# Side-chain preferences of a minibinder against a PARP catalytic domain

The starting design was a helical minibinder of 78 residues, set against a PARP catalytic domain-containing protein from Mortierellaceae. Its fourth helix and C-terminal tail formed most of the interface, flanked by helices 1 and 3.

Starting design: MSEEERLRRVAYIRKVAENLLKDVTQEEKDFFEELFDLMESGEINDELLDEFMKRAKGFSKSILNKYFLFVSIYFNDY

Target sequence: MTIQGVYLEPVRLHTSEFKEFEQRLGNKLVTMYEINYAEVVNGYLGKEAEWDDTIYYHGTSHCGCLDQRIINPENNCVPVHAWCENAHCCTRSIINSGFLKTKSPRGHFFSPEIETARLYATNKGQSAAPNSSLLSVFICVTRNPQNANLYGYDDYHSVQNDNDILPVYIAILRK

The two are predicted to dock like this:
């Protein structure tokens, strides 16, 4: 198998990196993966940017692909097609392509508050996996944070440009 | 968006709202019912969405967050 696109690298449970995210995300963090984009995809996502170190969350639906990660945890990198082949899955789409204007024409929405992202992940029930107890939360960084719209509160932001938001991890949380 | 898909999305939104709006005031429930009726009719547009957003903000942060959630479901955004 040739890894020429997006692949996911597991964040190991024993590491300080995992424990740091566990503190941020709460005790319901099951596992997480770093998302590694090919250079072509990164060029699309703003390859020249100096990304802000502020962490933002985006919660969305999944088609049941998260449940496969729990049953068969991976210690190796996973190419996106081995993760999920469902083109209608929001989680797969963001892993594969990042945030696309064609999929969110009103803008890309995210929050510095994990509980807002959990609300979205819990209630976006368009997926084929209504029985799943697992939540998909992307951990994102932004560039040009001054371009983000604030809707009168600090916990809900949007950007219009695909190049201003980058998903860097996918976290799997228990409901 | 077809009429069939629109109605399906709003039906789901109402199902989610049964849980999320159980502890809100009657005025807040009426606000969301007005929004959902416009979504069902297909009469919602950007100008109305802005008006509803401002009204939601006038209630609370919690209501504004729910407004954005329901809008994101209606448009099938990420």
């Amino acid at each position: 198998m040739t890894i020429q696109g997006v692949y996911l690298e597991p964040v190991r449970l024993h590491t300080s990196e995992f424990k740091e995210f566990e503190q941020r995300l709460g005790n319901k963090l099951v596992t997480m993966y770093e998302i590694n984009y090919a250079e072509v995809v990164n060029g699309y996502l703003g390859k020249e940017a100096e990304w802000d170190d502020t962490i933002y969350y985006h919660g969305t639906s999944h088609c049941g692909c998260l449940d496969q990660r729990i049953i068969n945890p991976e210690n190796n990198c996973v190419p996106v097609h081995a993760w999920c082949e469902n083109a209608h899955c929001c989680t797969r789409s963001i892993i594969n392509s990042g945030f696309l204007k064609t999929k969110s024409p009103r803008g890309h929405f995210f929050s510095p508050e994990i509980e807002t992202a959990r609300l979205y992940a819990t209630n976006k029930g368009q997926s084929a996996a209504p029985n799943s107890s697992l939540l998909s939360v992307f951990i994102c960084v932004t560039r040009n944070p001054q371009n983000a719209n604030l809707y009168g509160y600090d916990d809900y932001h949007s950007v219009q440009n695909d190049n201003d938001i980058l998903p860097v991890y996918i976290a799997i949380l228990r409901k | 968006m077809s009429e069939e898909e629109r109605l399906r999305r709003v039906a789901y939104i109402r199902k989610v709202a049964e849980n999320l709006l159980k502890d809100v005031t009657q005025e807040e429930k009426d606000f969301f019912e007005e929004l959902f009726d416009l979504m069902e009719s297909g009469e919602i547009n950007d100008e109305l969405l802005d008006e509803f957003m401002k009204r939601a903000k006038g209630f609370s942060k919690s209501i504004l967050n729910k407004y954005f959630l329901f809008v994101s479901i209606y448009f099938n955004d990420y």

On helix 4, binder Phe68 lay against an aromatic patch of the target formed by Phe109, Tyr151 and Tyr156, while binder Leu69 met the target helix bearing Tyr120. The binder's last residue, Tyr78, rested among target Cys90, Ser93, Ile94, Phe99 and Lys103. All structures and changes in binding came from computation, not experiment. Each design was made from, and compared with, the best one so far, called the template.

## The end of helix 4 and its surroundings

The substitution S72E replaced a helix 4 serine that only grazed target Tyr120 and Lys124. Predicted affinity was lower than for the starting design, which remained the template. The variant could not be placed reliably on the target. Although glutamate might pair with a lysine, there may have been too little room for it here.

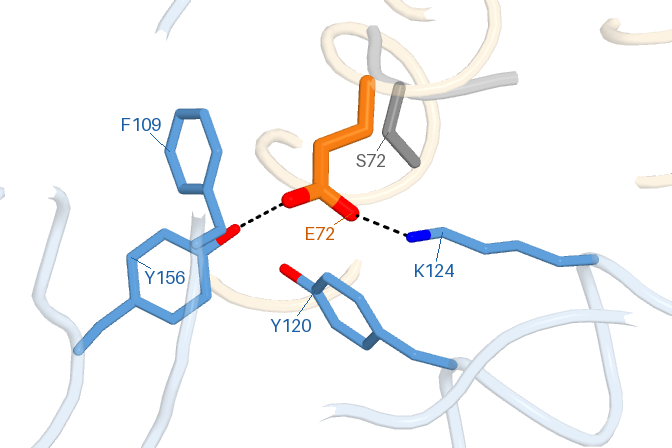
S72E, with the old side chain in gray, the new one in orange, and target Phe109, Tyr120, Lys124 and Tyr156 in blue. In every panel, a dashed line is a polar contact in that particular model; some don't hold up in repeat predictions, and the text doesn't count them.

In the tail, N76G and D77Q were made together. Binder Asn76 had brushed target Lys103, while Asp77 lay against target Ser104 and hydrogen-bonded through its backbone to Lys124. The predicted effect was positive, and this design became the template. Gln77 kept those contacts, reached target Pro105 and Arg106, and hydrogen-bonded to the backbone of Arg106 and Gly107, although binder Tyr78 lost its packing against target Ser93. Either glutamine's reach or glycine's flexibility could have been responsible.

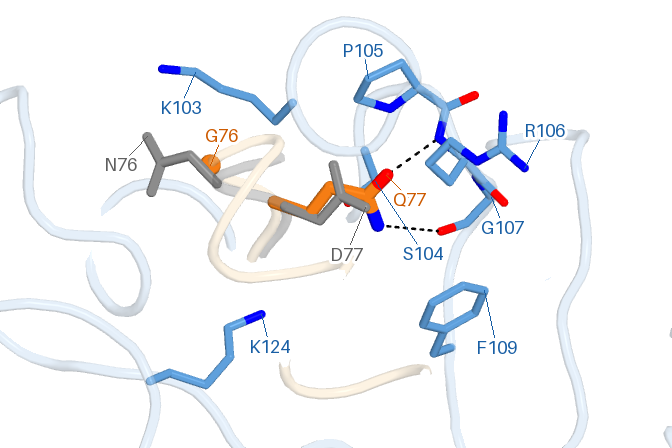
N76G and D77Q beside target residues Lys103 to Gly107.

The next design combined L49K in helix 3 with V71T in helix 4. Leu49 had rested against target Arg106, which Val71 touched only lightly. The pair was computed to be strongly unfavorable, and no dependable binding mode emerged. A lysine near the arginine could have been repelled, and both substitutions may have weakened hydrophobic packing between the binder's helices.

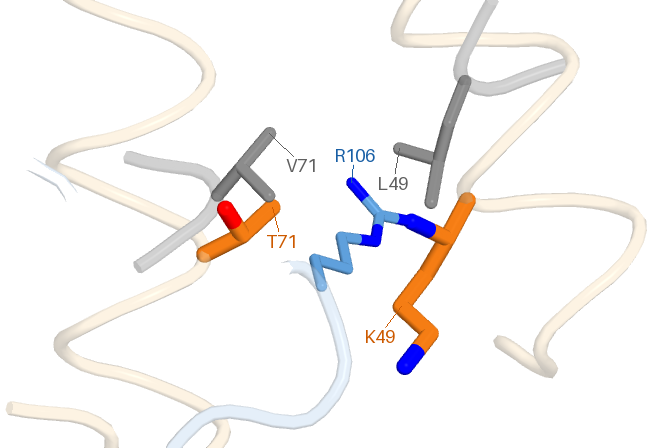
L49K and V71T near target Arg106.

S72Y put an aromatic ring in place of the serine lying at the edge of target Tyr120 and Lys124. By the model, this design was far less likely to bind, and its position on the target was uncertain. Since glutamate and tyrosine differ in chemistry but both exceed serine in size, crowding was the simplest explanation.

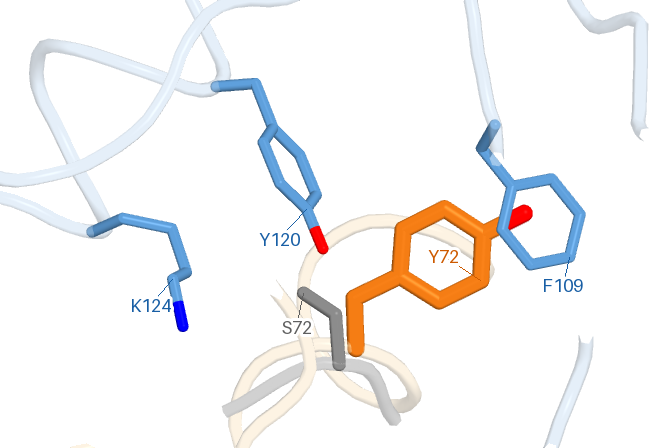
S72Y with target Phe109, Tyr120 and Lys124.

L20N changed a helix 1 leucine that contacted target Leu119, and the accompanying Q77V changed the glutamine lying along target Ser104 to Gly107. Predicted affinity was much lower. With no trustworthy complex to inspect, the cause could only be inferred: asparagine is a poor partner for leucine, and valine cannot form side-chain hydrogen bonds.

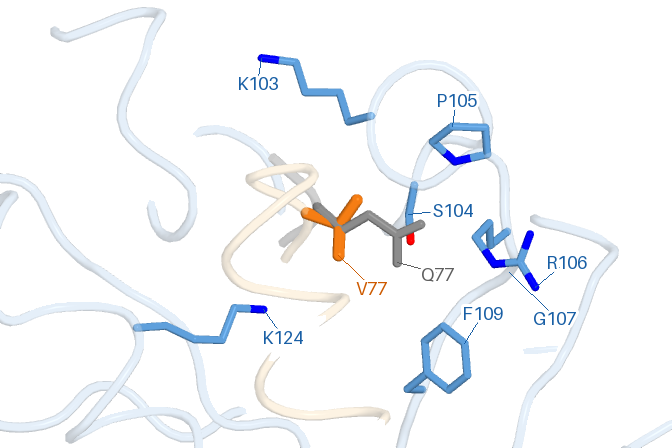
Q77V with target Ser104, Pro105, Arg106 and Gly107.

## The aromatic patch and the tail

S60I and F68R altered a binder loop serine that skimmed target Tyr153 and the phenylalanine seated against target Phe109, Tyr151 and Tyr156. The combination was predicted to be severely damaging, leaving the binding geometry unresolved. Burying a charge among those rings was a plausible cost, although the effect of Ile60 could not be separated from it.

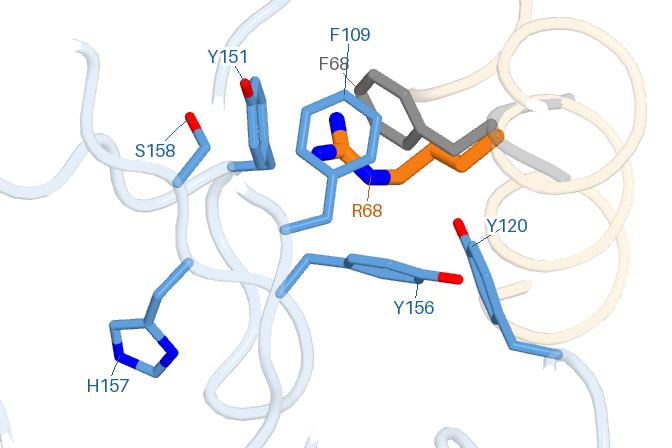
F68R, laid onto the template's pose, with target Phe109, Tyr120, Tyr151 and Tyr156.

M53Y and L64Y introduced tyrosines where binder Met53 had met target Tyr151 and binder Leu64 had met target Tyr153. The predicted effect was strongly negative, and the model found no convincing placement. Aromatic rings can stack, but these broad, rigid side chains perhaps did not fit where methionine and leucine had.

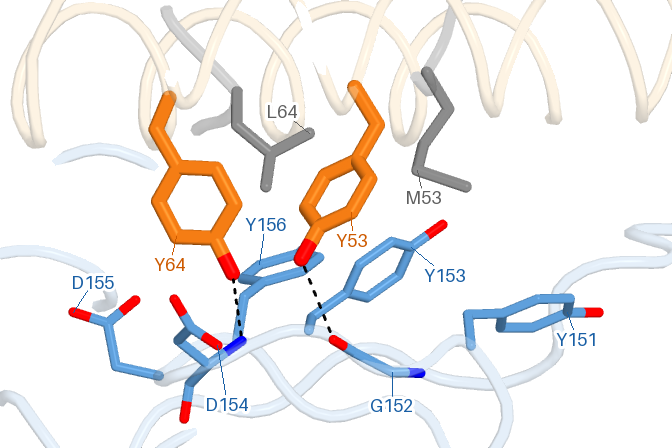
M53Y and L64Y beside target residues Tyr151 to Tyr156.

Q77V was then made alone, replacing the glutamine that bonded to the backbone of target Arg106 and Gly107. It was computed to be unfavorable. Val77 retained target Ser104 and the backbone bond to Lys124 but lost Pro105, Arg106 and Gly107, probably for lack of reach. The loss was milder than with L20N included, suggesting that the helix 1 substitution had carried its own cost.

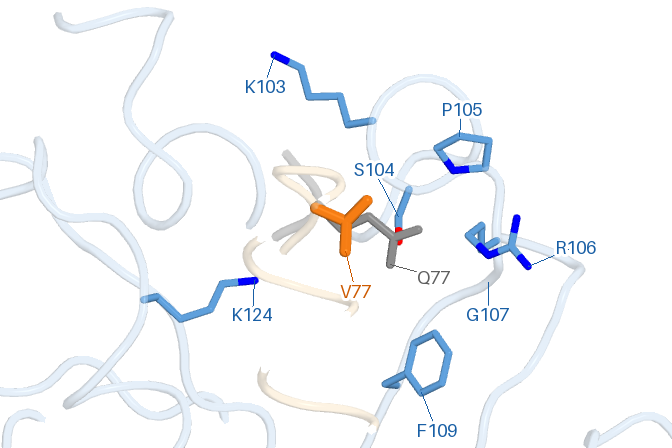
Q77V as a single substitution, with target Lys103 to Gly107 and Lys124.

L69R and I73M both lay on helix 4. Leu69 had contacted target Leu119, Tyr120, Asn123 and Lys124, and Ile73 had also leaned on that lysine. The model rated this design much less likely to bind and gave it no reliable orientation. Arginine may have disrupted a hydrophobic contact while bringing positive charge near target Lys124, but methionine's share remained unknown.

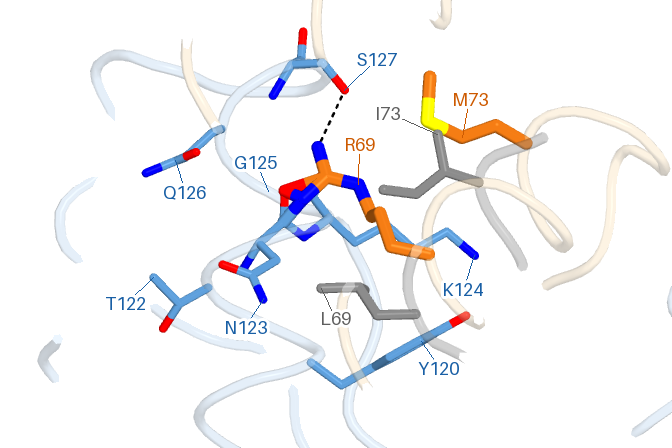
L69R and I73M with target Tyr120, Asn123 and Lys124.

F68R was next paired with Y78S. Binder Phe68 had occupied the aromatic patch, while Tyr78 lay against target Ile94, Phe99 and Lys103 and hydrogen-bonded to Ser93 and the backbone of Gly98 and Leu100. Predicted affinity was far lower, and the new contacts could not be established. Serine presumably could not fill the tyrosine's site, although F68R, already present in another poorly rated design, might have sufficed.

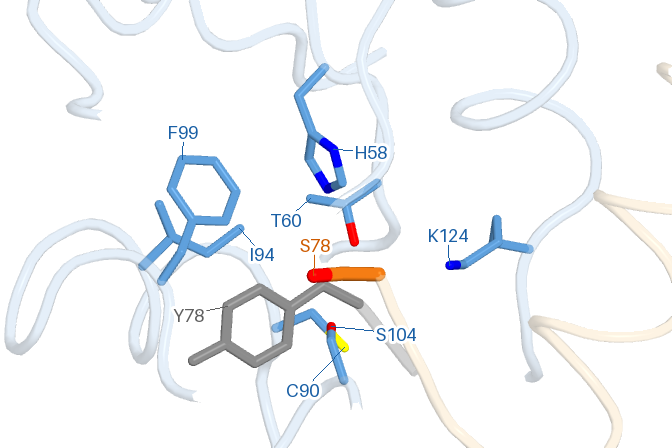
Y78S, superimposed on the template's pose, with target His58, Cys90, Ile94 and Phe99.

L20Y and F68Y placed tyrosines at the binder positions facing target Leu119 and the aromatic patch, respectively. Together they were computed to be highly unfavorable. No well-defined complex resulted. The patch may have lacked room or a polar partner for the added hydroxyl, or the larger residue on helix 1 may have clashed.

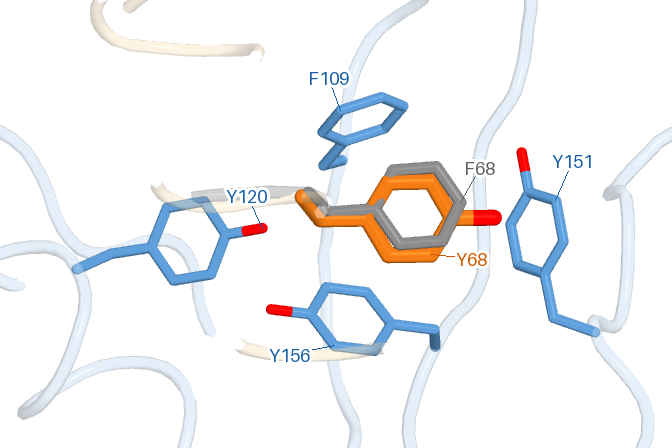
F68Y, overlaid on the template's pose, with target Phe109, Tyr120, Tyr151 and Tyr156.

## The target's Tyr153 loop, Arg106 loop and Tyr120 helix

K57E reversed the charge of a helix 3 lysine that lay against target Tyr151 and Tyr153, its backbone bonded to the latter. The predicted effect was negative. Glu57 still touched and hydrogen-bonded to Tyr153 but no longer met Tyr151, and Tyr153 exchanged packing with binder Lys61 for packing with Phe68. The lost contacts, or added negative charge near target Asp155, could have accounted for this.

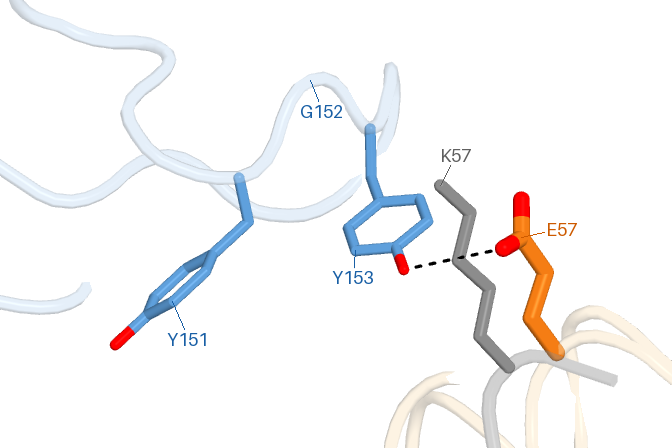
K57E beside target Tyr151, Gly152 and Tyr153.

L69M and Q77S changed the leucine on the target's Tyr120 helix and the glutamine on its Arg106 loop. The pair was predicted to be damaging. Met69 preserved most of leucine's contacts but lost target Lys124, and Ser77 gave up target Pro105, Arg106 and Gly107, while binder Tyr78 gained packing against target Ser104. The resemblance to Val77 suggested a cost at position 77, without excluding one from methionine.

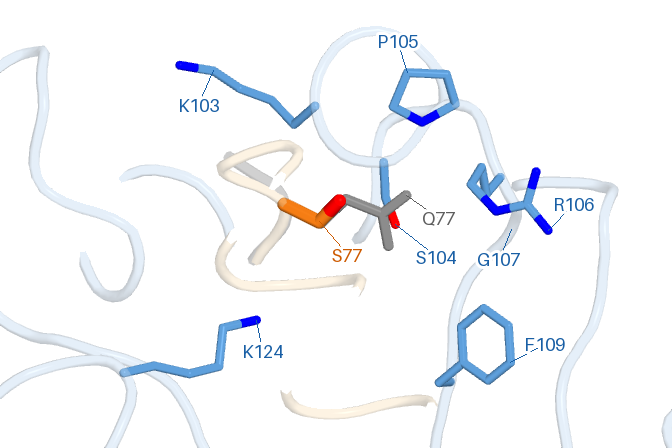
Q77S with target Ser104, Pro105, Arg106 and Lys124.

D46S and K61S replaced charged binder residues. Asp46 had formed a salt bridge with target Arg106, and Lys61 had formed one with target Glu113 while lying against Tyr153 and Asp155. By the model, binding became far less likely, and no arrangement could be assigned with confidence. Serine can form neither salt bridge, so lost charge pairing at either site was a reasonable explanation.

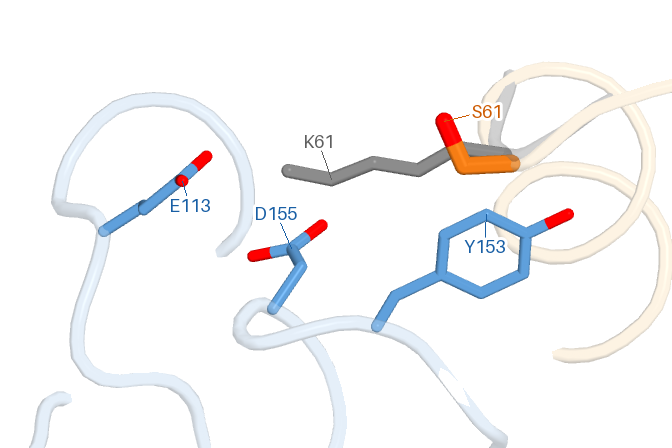
K61S, laid onto the template's pose, with target Glu113, Tyr153 and Asp155.

Q77M exchanged the glutamine bonded to target Arg106 and Gly107 for a nonpolar residue of similar length. It was predicted to be tolerated, with essentially no change, and the template kept glutamine. Met77 lacked the side-chain hydrogen bonds but lay against target Ser104, Arg106 and Phe109. Packing that extended to Arg106 apparently compensated for them.

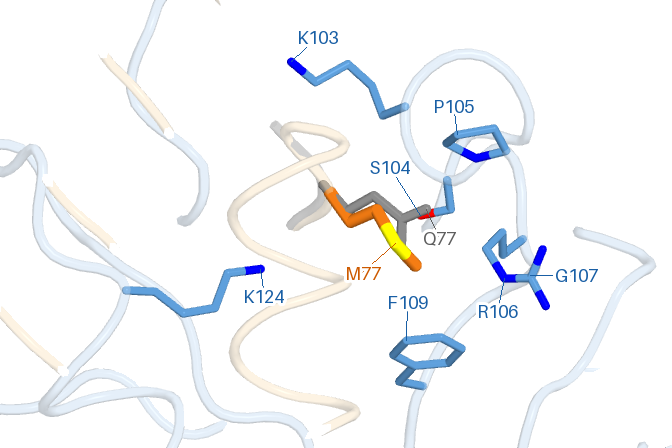
Q77M with target Ser104, Arg106 and Phe109.

K66I replaced a helix 4 lysine that had no persistent contact with the target. Predicted affinity was higher, and the substitution joined the template. Ile66 made no lasting contact either, although binder Tyr78 regained its packing against target Ser93. The local contacts did not explain the gain, which may have arisen within the binder.

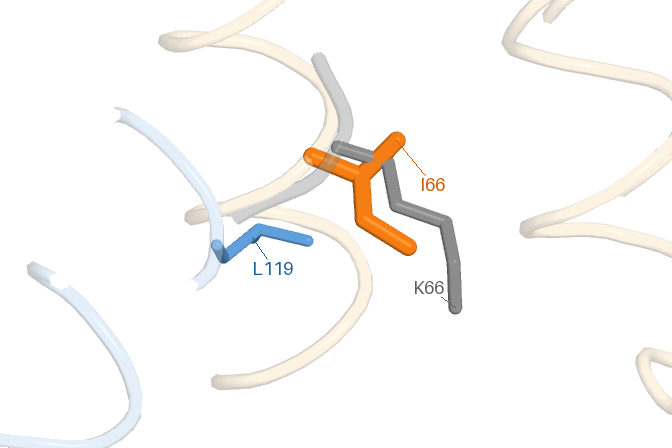
K66I with target Leu119.

N65T was combined with Q77D, which restored the starting residue in the tail. The backbone of binder Asn65 had bonded to target Tyr120, and Gln77 had lain along target Ser104 to Gly107. The pair was predicted to be advantageous and was carried forward. Thr65 kept the backbone bond and added packing against Tyr120. Asp77 gave up glutamine's hydrogen bonds but formed a salt bridge with target Arg106 and a backbone bond to Lys124, while binder Ser72 lost contact with target Phe109. Either substitution could have supplied the gain, so aspartate was not shown to be better than glutamine by itself.

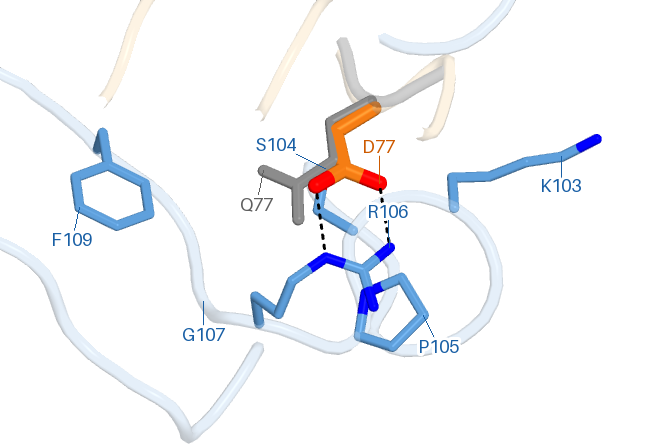
Q77D with target residues Lys103 to Gly107 and Phe109.

## The interface as a whole

The best design carried N65T, K66I and N76G, with position 77 back at aspartate. Its predicted affinity was far higher than that of the starting design, and its interface was modelled with confidence.

Final design: MSEEERLRRVAYIRKVAENLLKDVTQEEKDFFEELFDLMESGEINDELLDEFMKRAKGFSKSILTIYFLFVSIYFGDY

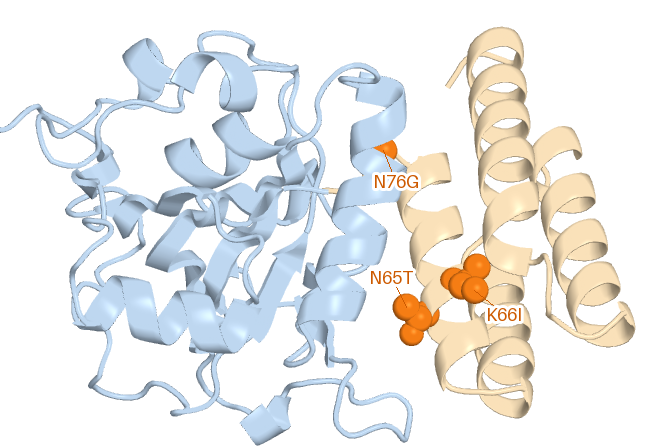
The final complex, with the target in pale blue, the binder in pale orange and the side chains that differ from the start as orange spheres.

The predictions favored a binder with Phe68 in the aromatic patch, Leu69 against the target's Tyr120 helix, and Tyr78 beside target Ile94 and Phe99. Around these, they favored nonaromatic hydrophobic residues at binder positions 20, 49, 53 and 64, and lysines at 57 and 61 facing the target's Tyr153 loop and nearby acidic residues. Binder position 77 fared best when it engaged target Arg106, whether by hydrogen bonding, packing or a salt bridge. Isoleucine was preferred to lysine at 66, whereas Thr65 and Gly76 were favored only as members of pairs.

The predictions argued against enlarging binder Ser72, reversing the charge at 57, or placing valine at 77. With less certainty about individual positions, because the substitutions came in pairs, they also argued against putting charged residues or tyrosines into the hydrophobic contacts, and against trimming Tyr78 or the salt-bridging residues to serine.